The starting design is an antibody Fv set against a DUF4326 domain-containing protein from Alphaproteobacteria.

Target sequence: MIAAPRRPEVLNARVVGKSRPGAVYIGRPGPWGNPFSIGKHGSRDEVIAAYIGWLHDNPDVVARARRDLRGLDLICWCAPASCHGHILRDLALGNPLPPREAPRQPRLL

Starting design: VH: QVQLVQSGAEVKKPGSSVKVSCKASGGSFSDESLSWVRQAPGQGLEYLGWILPNNGYTKYNEKFKGRVTITADKSTSTAYMELSSLRSEDTAVYYCARDGDFDNDDDDFAYWGQGTMVTVSS VL: DVVMTQSPLSLPVTLGQPASISCRSSQSLLDDNGDTYLYWFQQRPGQSPRRLIYKGSNRDSGVPDRFSGSGSGTDFTLKISRVEAEDVGVYYCMQGLQMPITFGQGTKLEIK

Computed backbone of the complex, before any changes:
Amino acid sequence: MIAAPRRPEVLNARVVGKSRPGAVYIGRPGPWGNPFSIGKHGSRDEVIAAYIGWLHDNPDVVARARRDLRGLDLICWCAPASCHGHILRDLALGNPLPPREAPRQPRLL
Amino acid sequence: QVQLVQSGAEVKKPGSSVKVSCKASGGSFSDESLSWVRQAPGQGLEYLGWILPNNGYTKYNEKFKGRVTITADKSTSTAYMELSSLRSEDTAVYYCARDGDFDNDDDDFAYWGQGTMVTVSS
Amino acid sequence: DVVMTQSPLSLPVTLGQPASISCRSSQSLLDDNGDTYLYWFQQRPGQSPRRLIYKGSNRDSGVPDRFSGSGSGTDFTLKISRVEAEDVGVYYCMQGLQMPITFGQGTKLEIK
Repeated sequence: MIAAPRRPEVLNARVVGKSRPGAVYIGRPGPWGNPFSIGKHGSRDEVIAAYIGWLHDNPDVVARARRDLRGLDLICWCAPASCHGHILRDLALGNPLPPREAPRQPRLL
Repeated sequence: QVQLVQSGAEVKKPGSSVKVSCKASGGSFSDESLSWVRQAPGQGLEYLGWILPNNGYTKYNEKFKGRVTITADKSTSTAYMELSSLRSEDTAVYYCARDGDFDNDDDDFAYWGQGTMVTVSS
Repeated sequence: DVVMTQSPLSLPVTLGQPASISCRSSQSLLDDNGDTYLYWFQQRPGQSPRRLIYKGSNRDSGVPDRFSGSGSGTDFTLKISRVEAEDVGVYYCMQGLQMPITFGQGTKLEIK
């Protein structure tokens, strides 16, 4: 019997700890951390958009994410809220990097 | 371990500019934002702005509107803060500060430079 | 701007006694993920600020356990269970949720 492939999850280190079999920690410190922080760098959505732009400027990180994160759960501090971990998971699933967001009209400040 | 070493004290005339440097060692200079904060004598702390050296993005406290410029040179791991049109009330110690390398356990302003005294007097 | 208000501004304390510093923000510092963007710093005379507490209640590495942070939303407290001579200095709260980042006025702790 063939079970459906399990979709990798973005997990919260407060719940599961930073280390478990079949998972990779993607917070700081480490190669997968988001250099943008909520607060001084913007809202949650702005920080995620900044991270996407950063990935476009760092194609080696994108290549490593596609290769090394395949099939792994990702541990951060964000779940269930959205974060950079969802972008990394999409890359690891083989999805394209979302386009760099042009700055939208400043109503989102 | 991160260290931040700033340039020496400066005495300036009103109307001139000052440029303070902050050399970082340890950690990843490009991947962590660096902030500037000042403290007038006997007063509290006041935030100026940040830079992310990776892409040169900056954001400034609106209070300093057009007078502050923050830059970074990745080749020397050095950030700079330039304040123009100096006034006597700009007399302060200027600090650089850097985020910690950890997300939830260590972040904003984990590391501070030693401070740079800027005195503006006529 | 988020206004951060500390009290007291001057805190003379007898050596070995507890101390408590209040910080109030004009807006909630709680984000939608439950994180609290409140920080405490210590500045000893002639030195740079040193972070003591991050994200509301987390003690930095090397900070003695006599220091504790508590509070929620808009009301926060830094406590020192037994004041020691090395604790002399000025204490600042800071909010890290919105630009511009803002600090309290400072609380000067002295041994009387």

Every structure and outcome here is computed, and none has been measured. Residues are numbered sequentially along each chain, not by an antibody scheme, and binder residues are labelled heavy or light.

The Fv presents acidic loops to a largely basic surface. Target Lys40 forms salt bridges with heavy Asp99 and Asp108, while heavy Trp50, light Met99 and light Ile101 pack around it. Target Arg28 pairs with heavy Glu32 and Asp103. Heavy CDR2 lies against target Pro35, Phe36 and Trp54, the tip of heavy CDR3 rests on target Trp77, and light CDR1 reaches target Arg14, Ile38 and Arg44.

## Design 1: heavy Ser33→Thr/Gly100→Tyr

Heavy Ser33 hydrogen-bonds to target His41, and heavy Gly100 grazes target Arg28. With both replaced, the design ranks lower, so the start remains the working design.

Heavy Thr33 keeps the hydrogen bond and adds packing, but heavy Tyr100 finds no lasting partner. Although heavy CDR2 gains contacts, target Lys40 loses heavy Asp108 and Trp50. The added bulk may disturb the lysine's surroundings, though neither replacement can be blamed alone.

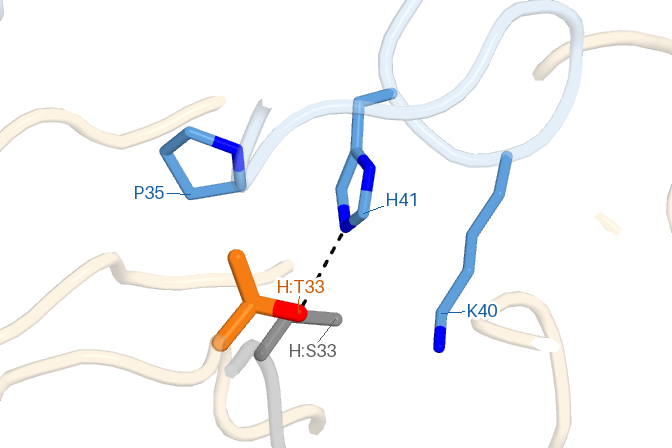
Heavy Ser33→Thr, with the old side chain gray, the new one orange, and target Pro35, Lys40 and His41 blue. Each close-up shows one of several predicted models, with close polar atoms joined by dashes; the discussion ignores those that don't recur across predictions.

## Design 2: heavy Phe102→Asp

Heavy Phe102, in CDR3, rests its ring on target Pro29. The aspartate version ranks higher and becomes the working design.

Heavy Asp102 still touches that proline and adds a salt bridge to target Lys18, while light Asn33 loosens its hold on target Cys78. The ring appears dispensable, and a carboxylate probably suits this basic neighbourhood better.

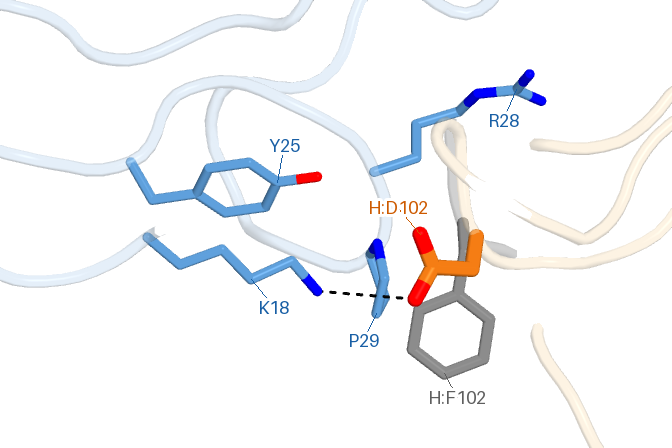
Heavy Phe102→Asp beside target Lys18, Tyr25, Arg28 and Pro29.

## Design 3: light Tyr37→Val/Pro100→Met

Light Tyr37 lies against target Ile38, whereas light Pro100 has no consistent contact with the target. This pair ranks far lower and is dropped.

No reliable pose emerges, so there are no new contacts to read. Valine may be too short to reach the isoleucine, or losing the proline may loosen light CDR3.

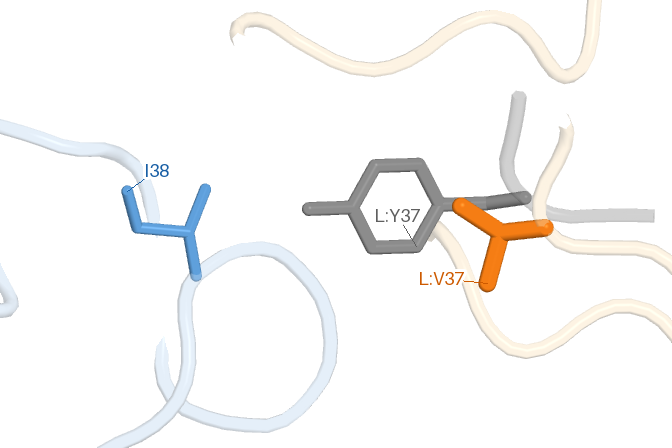
Light Tyr37→Val with target Ile38.

## Design 4: light Asp31→Tyr/Asn33→Asp

In the working design, light Asp31 only brushes target Ile38 and Arg44, and light Asn33 skims target Arg44, Trp77, Cys78 and Ala81. The new design ranks higher, and both replacements are carried forward.

Light Tyr31 packs against target Ile38 and hydrogen-bonds to the backbone of target Arg44, while light Asp33 stays peripheral. Farther away, heavy Asn54 and Asn55 gain hydrogen bonds to target Asn58 and Asp57, respectively, though the bridge to target Lys18 disappears. Tyrosine can cover a hydrophobic side chain while offering a polar tip, which makes it a plausible contributor, but its effect cannot be separated from the aspartate's.

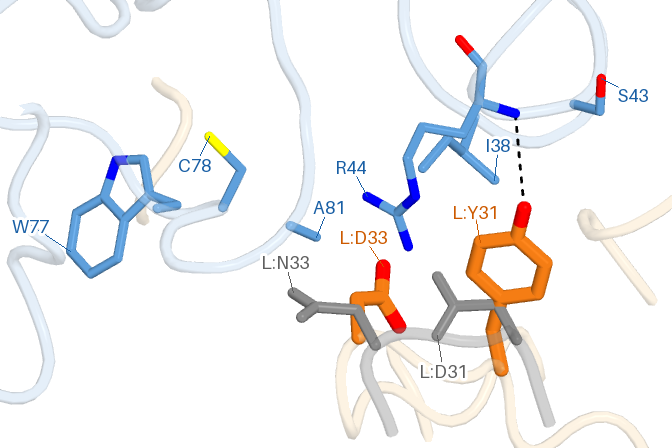
Light Asp31→Tyr/Asn33→Asp with target Ile38, Arg44, Trp77 and nearby residues.

## Design 5: heavy Asn104→Pro

Heavy Asn104 leans on target Trp77 from the tip of CDR3. Proline here ranks far lower, leaving the working design unchanged.

The tryptophan contact survives, and heavy Asp103 gains a bridge to target Lys18. However, heavy Asn55 parts from target Asp57, and heavy Tyr57 from target Ala50. Proline restricts the backbone, and in this loop sequence it may shift how the whole Fv sits.

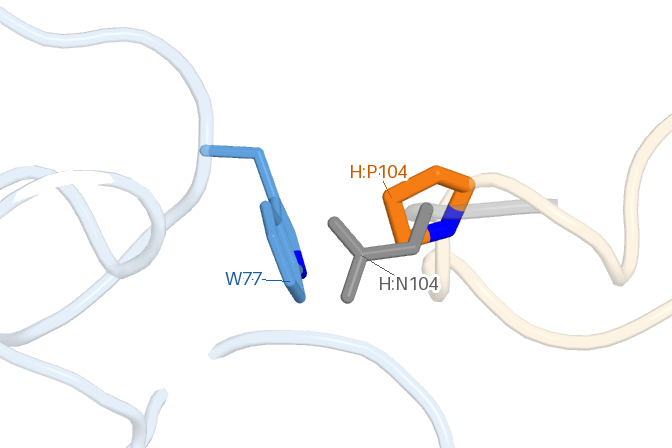
Heavy Asn104→Pro at target Trp77, with the old binder laid onto the new pose.

## Design 6: light Ile101→Pro

Light Ile101, in CDR3, is among the side chains surrounding target Lys40. Its replacement ranks higher, and the working design takes it up.

Light Pro101 touches the same lysine, and the only change elsewhere is a lost salt bridge between heavy Asp107 and target Arg28. The contacts do not explain the gain; perhaps proline steadies a useful loop shape.

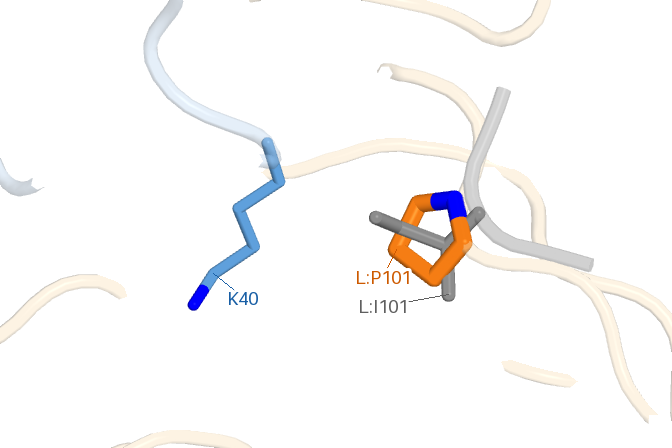
Light Ile101→Pro next to target Lys40.

## Design 7: heavy Asp101→Glu/light Met99→Ile

Heavy Asp101 makes glancing contact with target Arg28 and Pro29, and light Met99 lies along target Lys40. The result ranks far lower, and neither replacement is kept.

Heavy Glu101 only grazes target Pro29, while light Ile99 settles on target His41 and Gly42. Target Lys40 gains contacts with heavy Ser33 and Asp108 but also loses its packing with heavy Trp50 and light Pro101. Branched isoleucine may fit this pocket less well than flexible methionine, although the glutamate could contribute too.

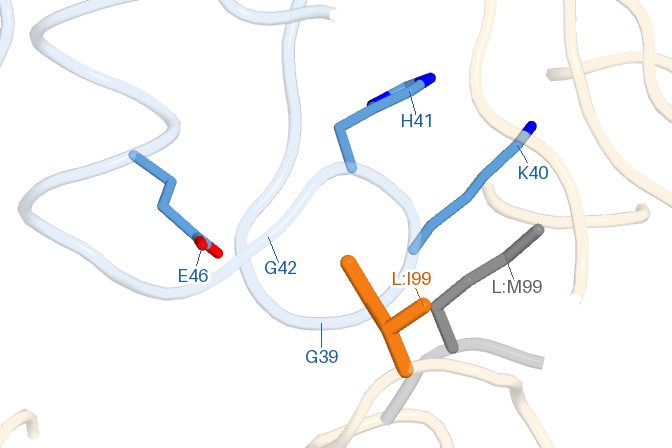
Light Met99→Ile with target Gly39, Lys40, His41, Gly42 and Glu46.

## Design 8: light Tyr37→Phe

This replacement removes the hydroxyl from light Tyr37, which contacts target Ile38. The ranking is about the same, so tyrosine stays.

Light Phe37 makes the same contact, suggesting that the ring does the work. That also fits the earlier result with valine, though a second replacement accompanied it.

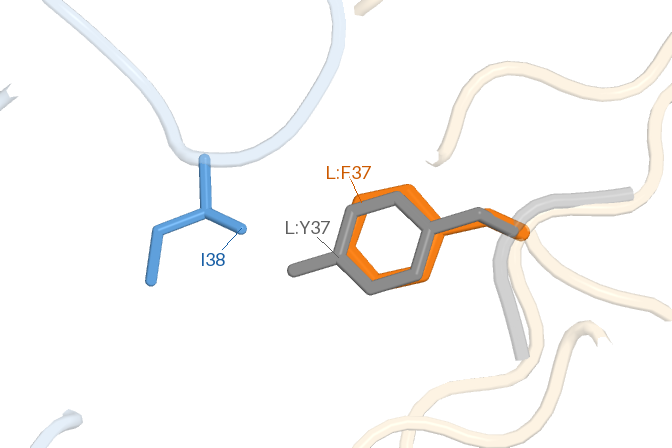
Light Tyr37→Phe beside target Ile38.

## Design 9: light Leu97→His

Light Leu97 sits just within reach of target Ile38 and Gly39. With histidine there, the design ranks far lower and is set aside.

Light His97 merely skims target Gly39. Some contacts form around target Gly39 and Lys40, but heavy Asp103 loses its bridge to target Arg28 and its packing on target Trp77. The leucine may support the arrangement of the loops despite touching the target so lightly.

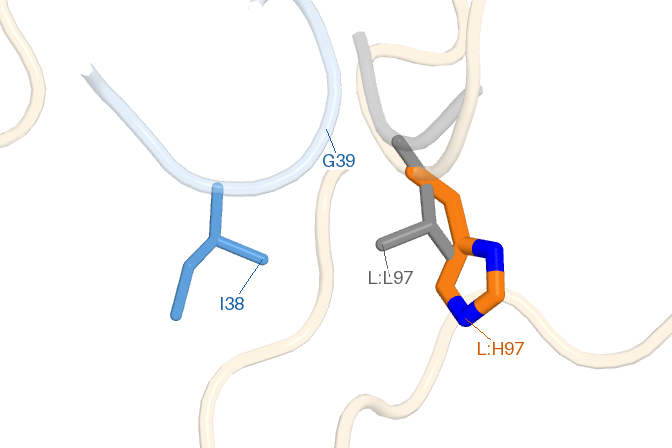
Light Leu97→His near target Ile38 and Gly39.

## Design 10: heavy Asp105→Lys/light Met99→Pro

Heavy Asp105 has no persistent target contact in the working design, while light Met99 flanks target Lys40. The pair ranks about level with the working design and is not adopted.

Light Pro99 packs against target Gly39 and Lys40. Heavy Lys105 approaches target Arg14, a like charge, and heavy Gly100 loses its backbone hydrogen bond to target Arg28. A level result could mean either harmless replacements or opposing effects that cancel.

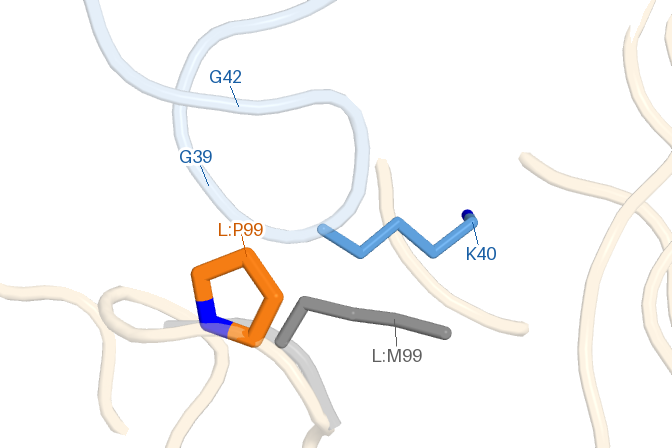
Light Met99→Pro with target Gly39, Lys40 and Gly42.

## Design 11: heavy Asn104→Pro

Heavy Asn104 still rests on target Trp77, and its replacement is now tried with light Pro101 present. Again it ranks far lower and is discarded.

Heavy Pro104 keeps the tryptophan contact. Heavy Asn55 once more leaves target Asp57, and heavy Tyr57 moves its hydrogen bond from target Arg100 to that aspartate. Despite new contacts elsewhere, the recurring change in heavy CDR2 suggests that this proline acts at a distance.

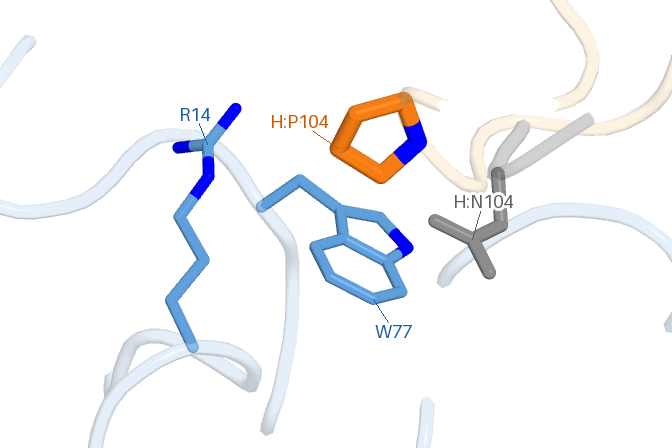
Heavy Asn104→Pro with target Arg14 and Trp77.

## Design 12: light Met99→Pro

Light Met99, which packs against target Lys40, is now replaced on its own. The design ranks far lower, so methionine remains.

Light Pro99 packs only on target Gly39, and heavy Trp50 also loses its packing on the lysine, probably leaving it less enclosed. Design 10 differs only by having heavy Lys105, so that residue appears to offset the proline's cost.

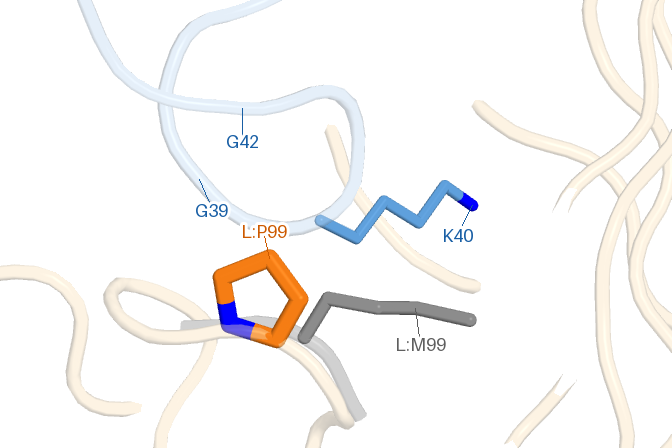
Light Met99→Pro alongside target Gly39, Lys40 and Gly42.

## Design 13: heavy Asn104→Pro/light Met99→Pro

Prolines replace both heavy Asn104, on target Trp77, and light Met99, on target Lys40. Together they rank far lower, and the working design stands.

The complex cannot be placed with confidence. Each replacement is unfavorable alone in this background, and neither appears to compensate for the other.

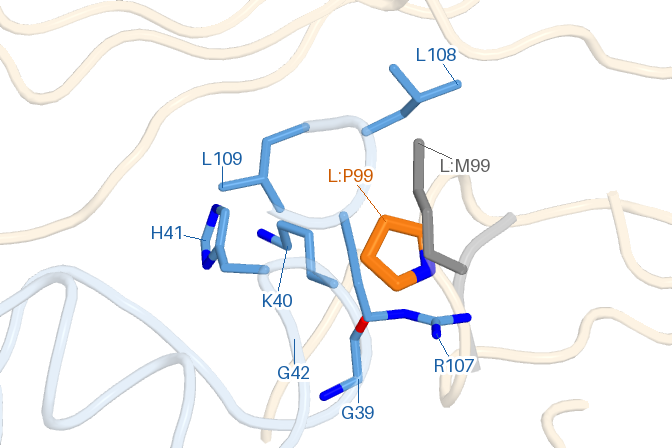
Light Met99→Pro with target Gly39 to Gly42 and Arg107 to Leu109.

## Design 14: heavy Asp108→Thr

Heavy Asp108 forms a salt bridge with target Lys40. Threonine in its place ranks far lower and is not retained.

The prediction gives no dependable pose. Threonine is neutral and cannot supply the salt bridge, so this single replacement suggests that the charge pair matters, although the aspartate may also help shape heavy CDR3.

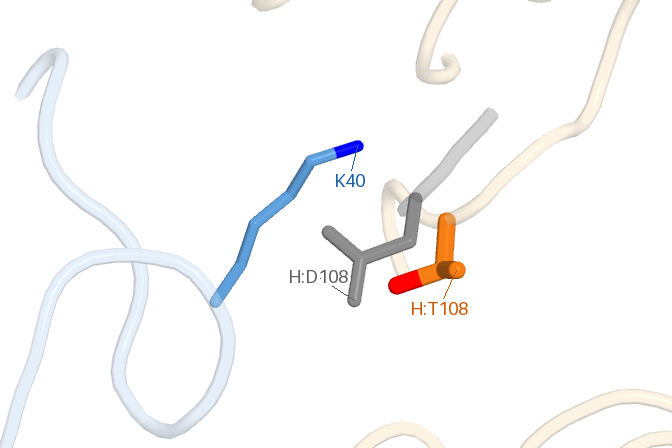
Heavy Asp108→Thr with target Lys40.

## Design 15: heavy Asn104→Pro/Asp105→Lys

Heavy Asn104 contacts target Trp77, while its neighbour heavy Asp105 has no regular partner on the target. This combination ranks higher and becomes the working design.

Heavy Pro104 stays on the tryptophan, and heavy Lys105 makes no lasting contact. The gains lie at target Arg28, which now packs against heavy Asp101 and hydrogen-bonds to the backbone of heavy Asp106, while heavy Asp103 gives up target Gly27. Only the lysine separates this design from design 11. It may ease repulsion within a very acidic loop, letting the loop accommodate proline. Whatever the mechanism, a replacement's value can depend on its neighbour.

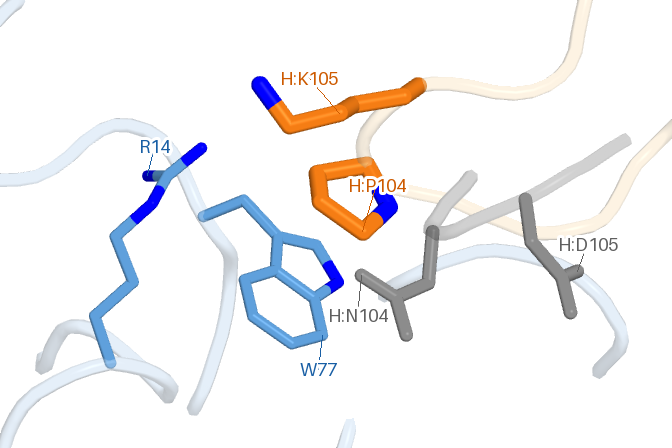
Heavy Asn104→Pro/Asp105→Lys with target Arg14 and Trp77.

## Design 16: heavy Asp101→Glu/light Met99→Ile

Heavy Asp101 now packs against target Arg28, and light Met99 still lines target Lys40. Replacing both gives a design that ranks lower and is left behind.

Light Ile99 holds the lysine contact this time, which may be why the drop is smaller than in design 7. Heavy Glu101 only brushes target Arg28 and Pro29, and heavy Asp103 regains target Gly27. The longer acid may fit poorly, but these replacements are never tested apart.

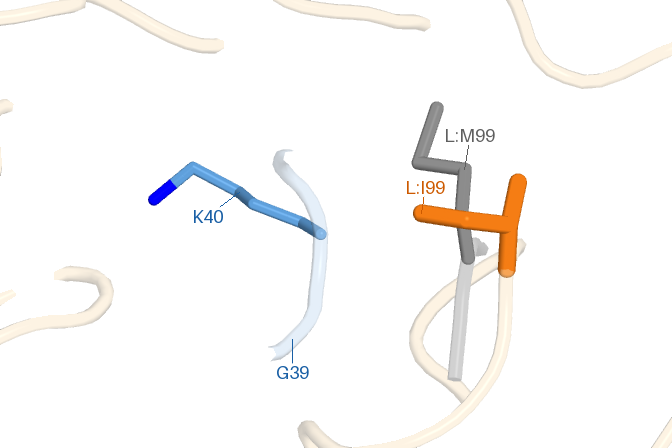
Light Met99→Ile beside target Gly39 and Lys40.

## Design 17: heavy Ser33→Tyr

Heavy Ser33 uses its small side chain to hydrogen-bond with target His41. The tyrosine variant ranks far lower, and serine is kept.

No trustworthy pose is found. A large ring probably lacks room so close to the target loop carrying Lys40 and His41.

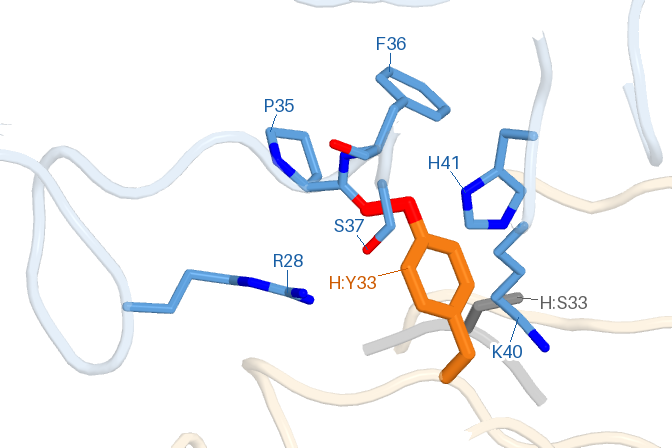
Heavy Ser33→Tyr with target Arg28, Pro35, Phe36, Ser37, Lys40 and His41.

## The resulting design

Design 15 is the best overall, ranking far higher than the start, with a confidently predicted interface. It carries heavy Phe102→Asp/Asn104→Pro/Asp105→Lys and light Asp31→Tyr/Asn33→Asp/Ile101→Pro.

Final sequence: VH: QVQLVQSGAEVKKPGSSVKVSCKASGGSFSDESLSWVRQAPGQGLEYLGWILPNNGYTKYNEKFKGRVTITADKSTSTAYMELSSLRSEDTAVYYCARDGDDDPKDDDFAYWGQGTMVTVSS VL: DVVMTQSPLSLPVTLGQPASISCRSSQSLLYDDGDTYLYWFQQRPGQSPRRLIYKGSNRDSGVPDRFSGSGSGTDFTLKISRVEAEDVGVYYCMQGLQMPPTFGQGTKLEIK

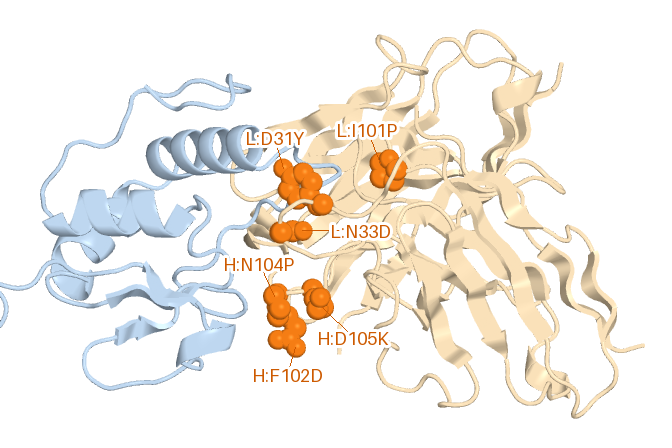
The whole final complex, with the target pale blue, the binder pale orange and side chains that differ from the start as orange spheres.

## What this target wants

The predictions favor a binder that meets target Lys40 with both charge and packing: acids at heavy 99 and 108, surrounded by heavy Trp50 and Phe109 and light Met99 and Pro101. At target Arg28, the favored design offers acids at heavy 32 and 103, backed by hydrogen bonds from the heavy CDR3 backbone. In that loop, aspartate is preferred to phenylalanine at heavy 102, and heavy Pro104 against target Trp77 is favored only alongside heavy Lys105.

Around these charged anchors, the best-ranked design covers target Ile38 with aromatic rings at light 31 and 37, the latter tolerating tyrosine or phenylalanine, and pairs light Asp32 with target Arg44. Heavy Leu52 and Tyr57 cover target Phe36, heavy Asn54 and Asn55 supply hydrogen bonds around target Trp54 and Asp57, and a small polar residue at heavy 33 meets target His41.

The predictions disfavor a large ring at heavy 33, loss of the acid at heavy 108, histidine at light 97, and proline introduced alone at heavy 104 or light 99. Several of these shift contacts well away from the replaced residue, so the loops that position the anchors appear to need as much care as the side chains that touch the target.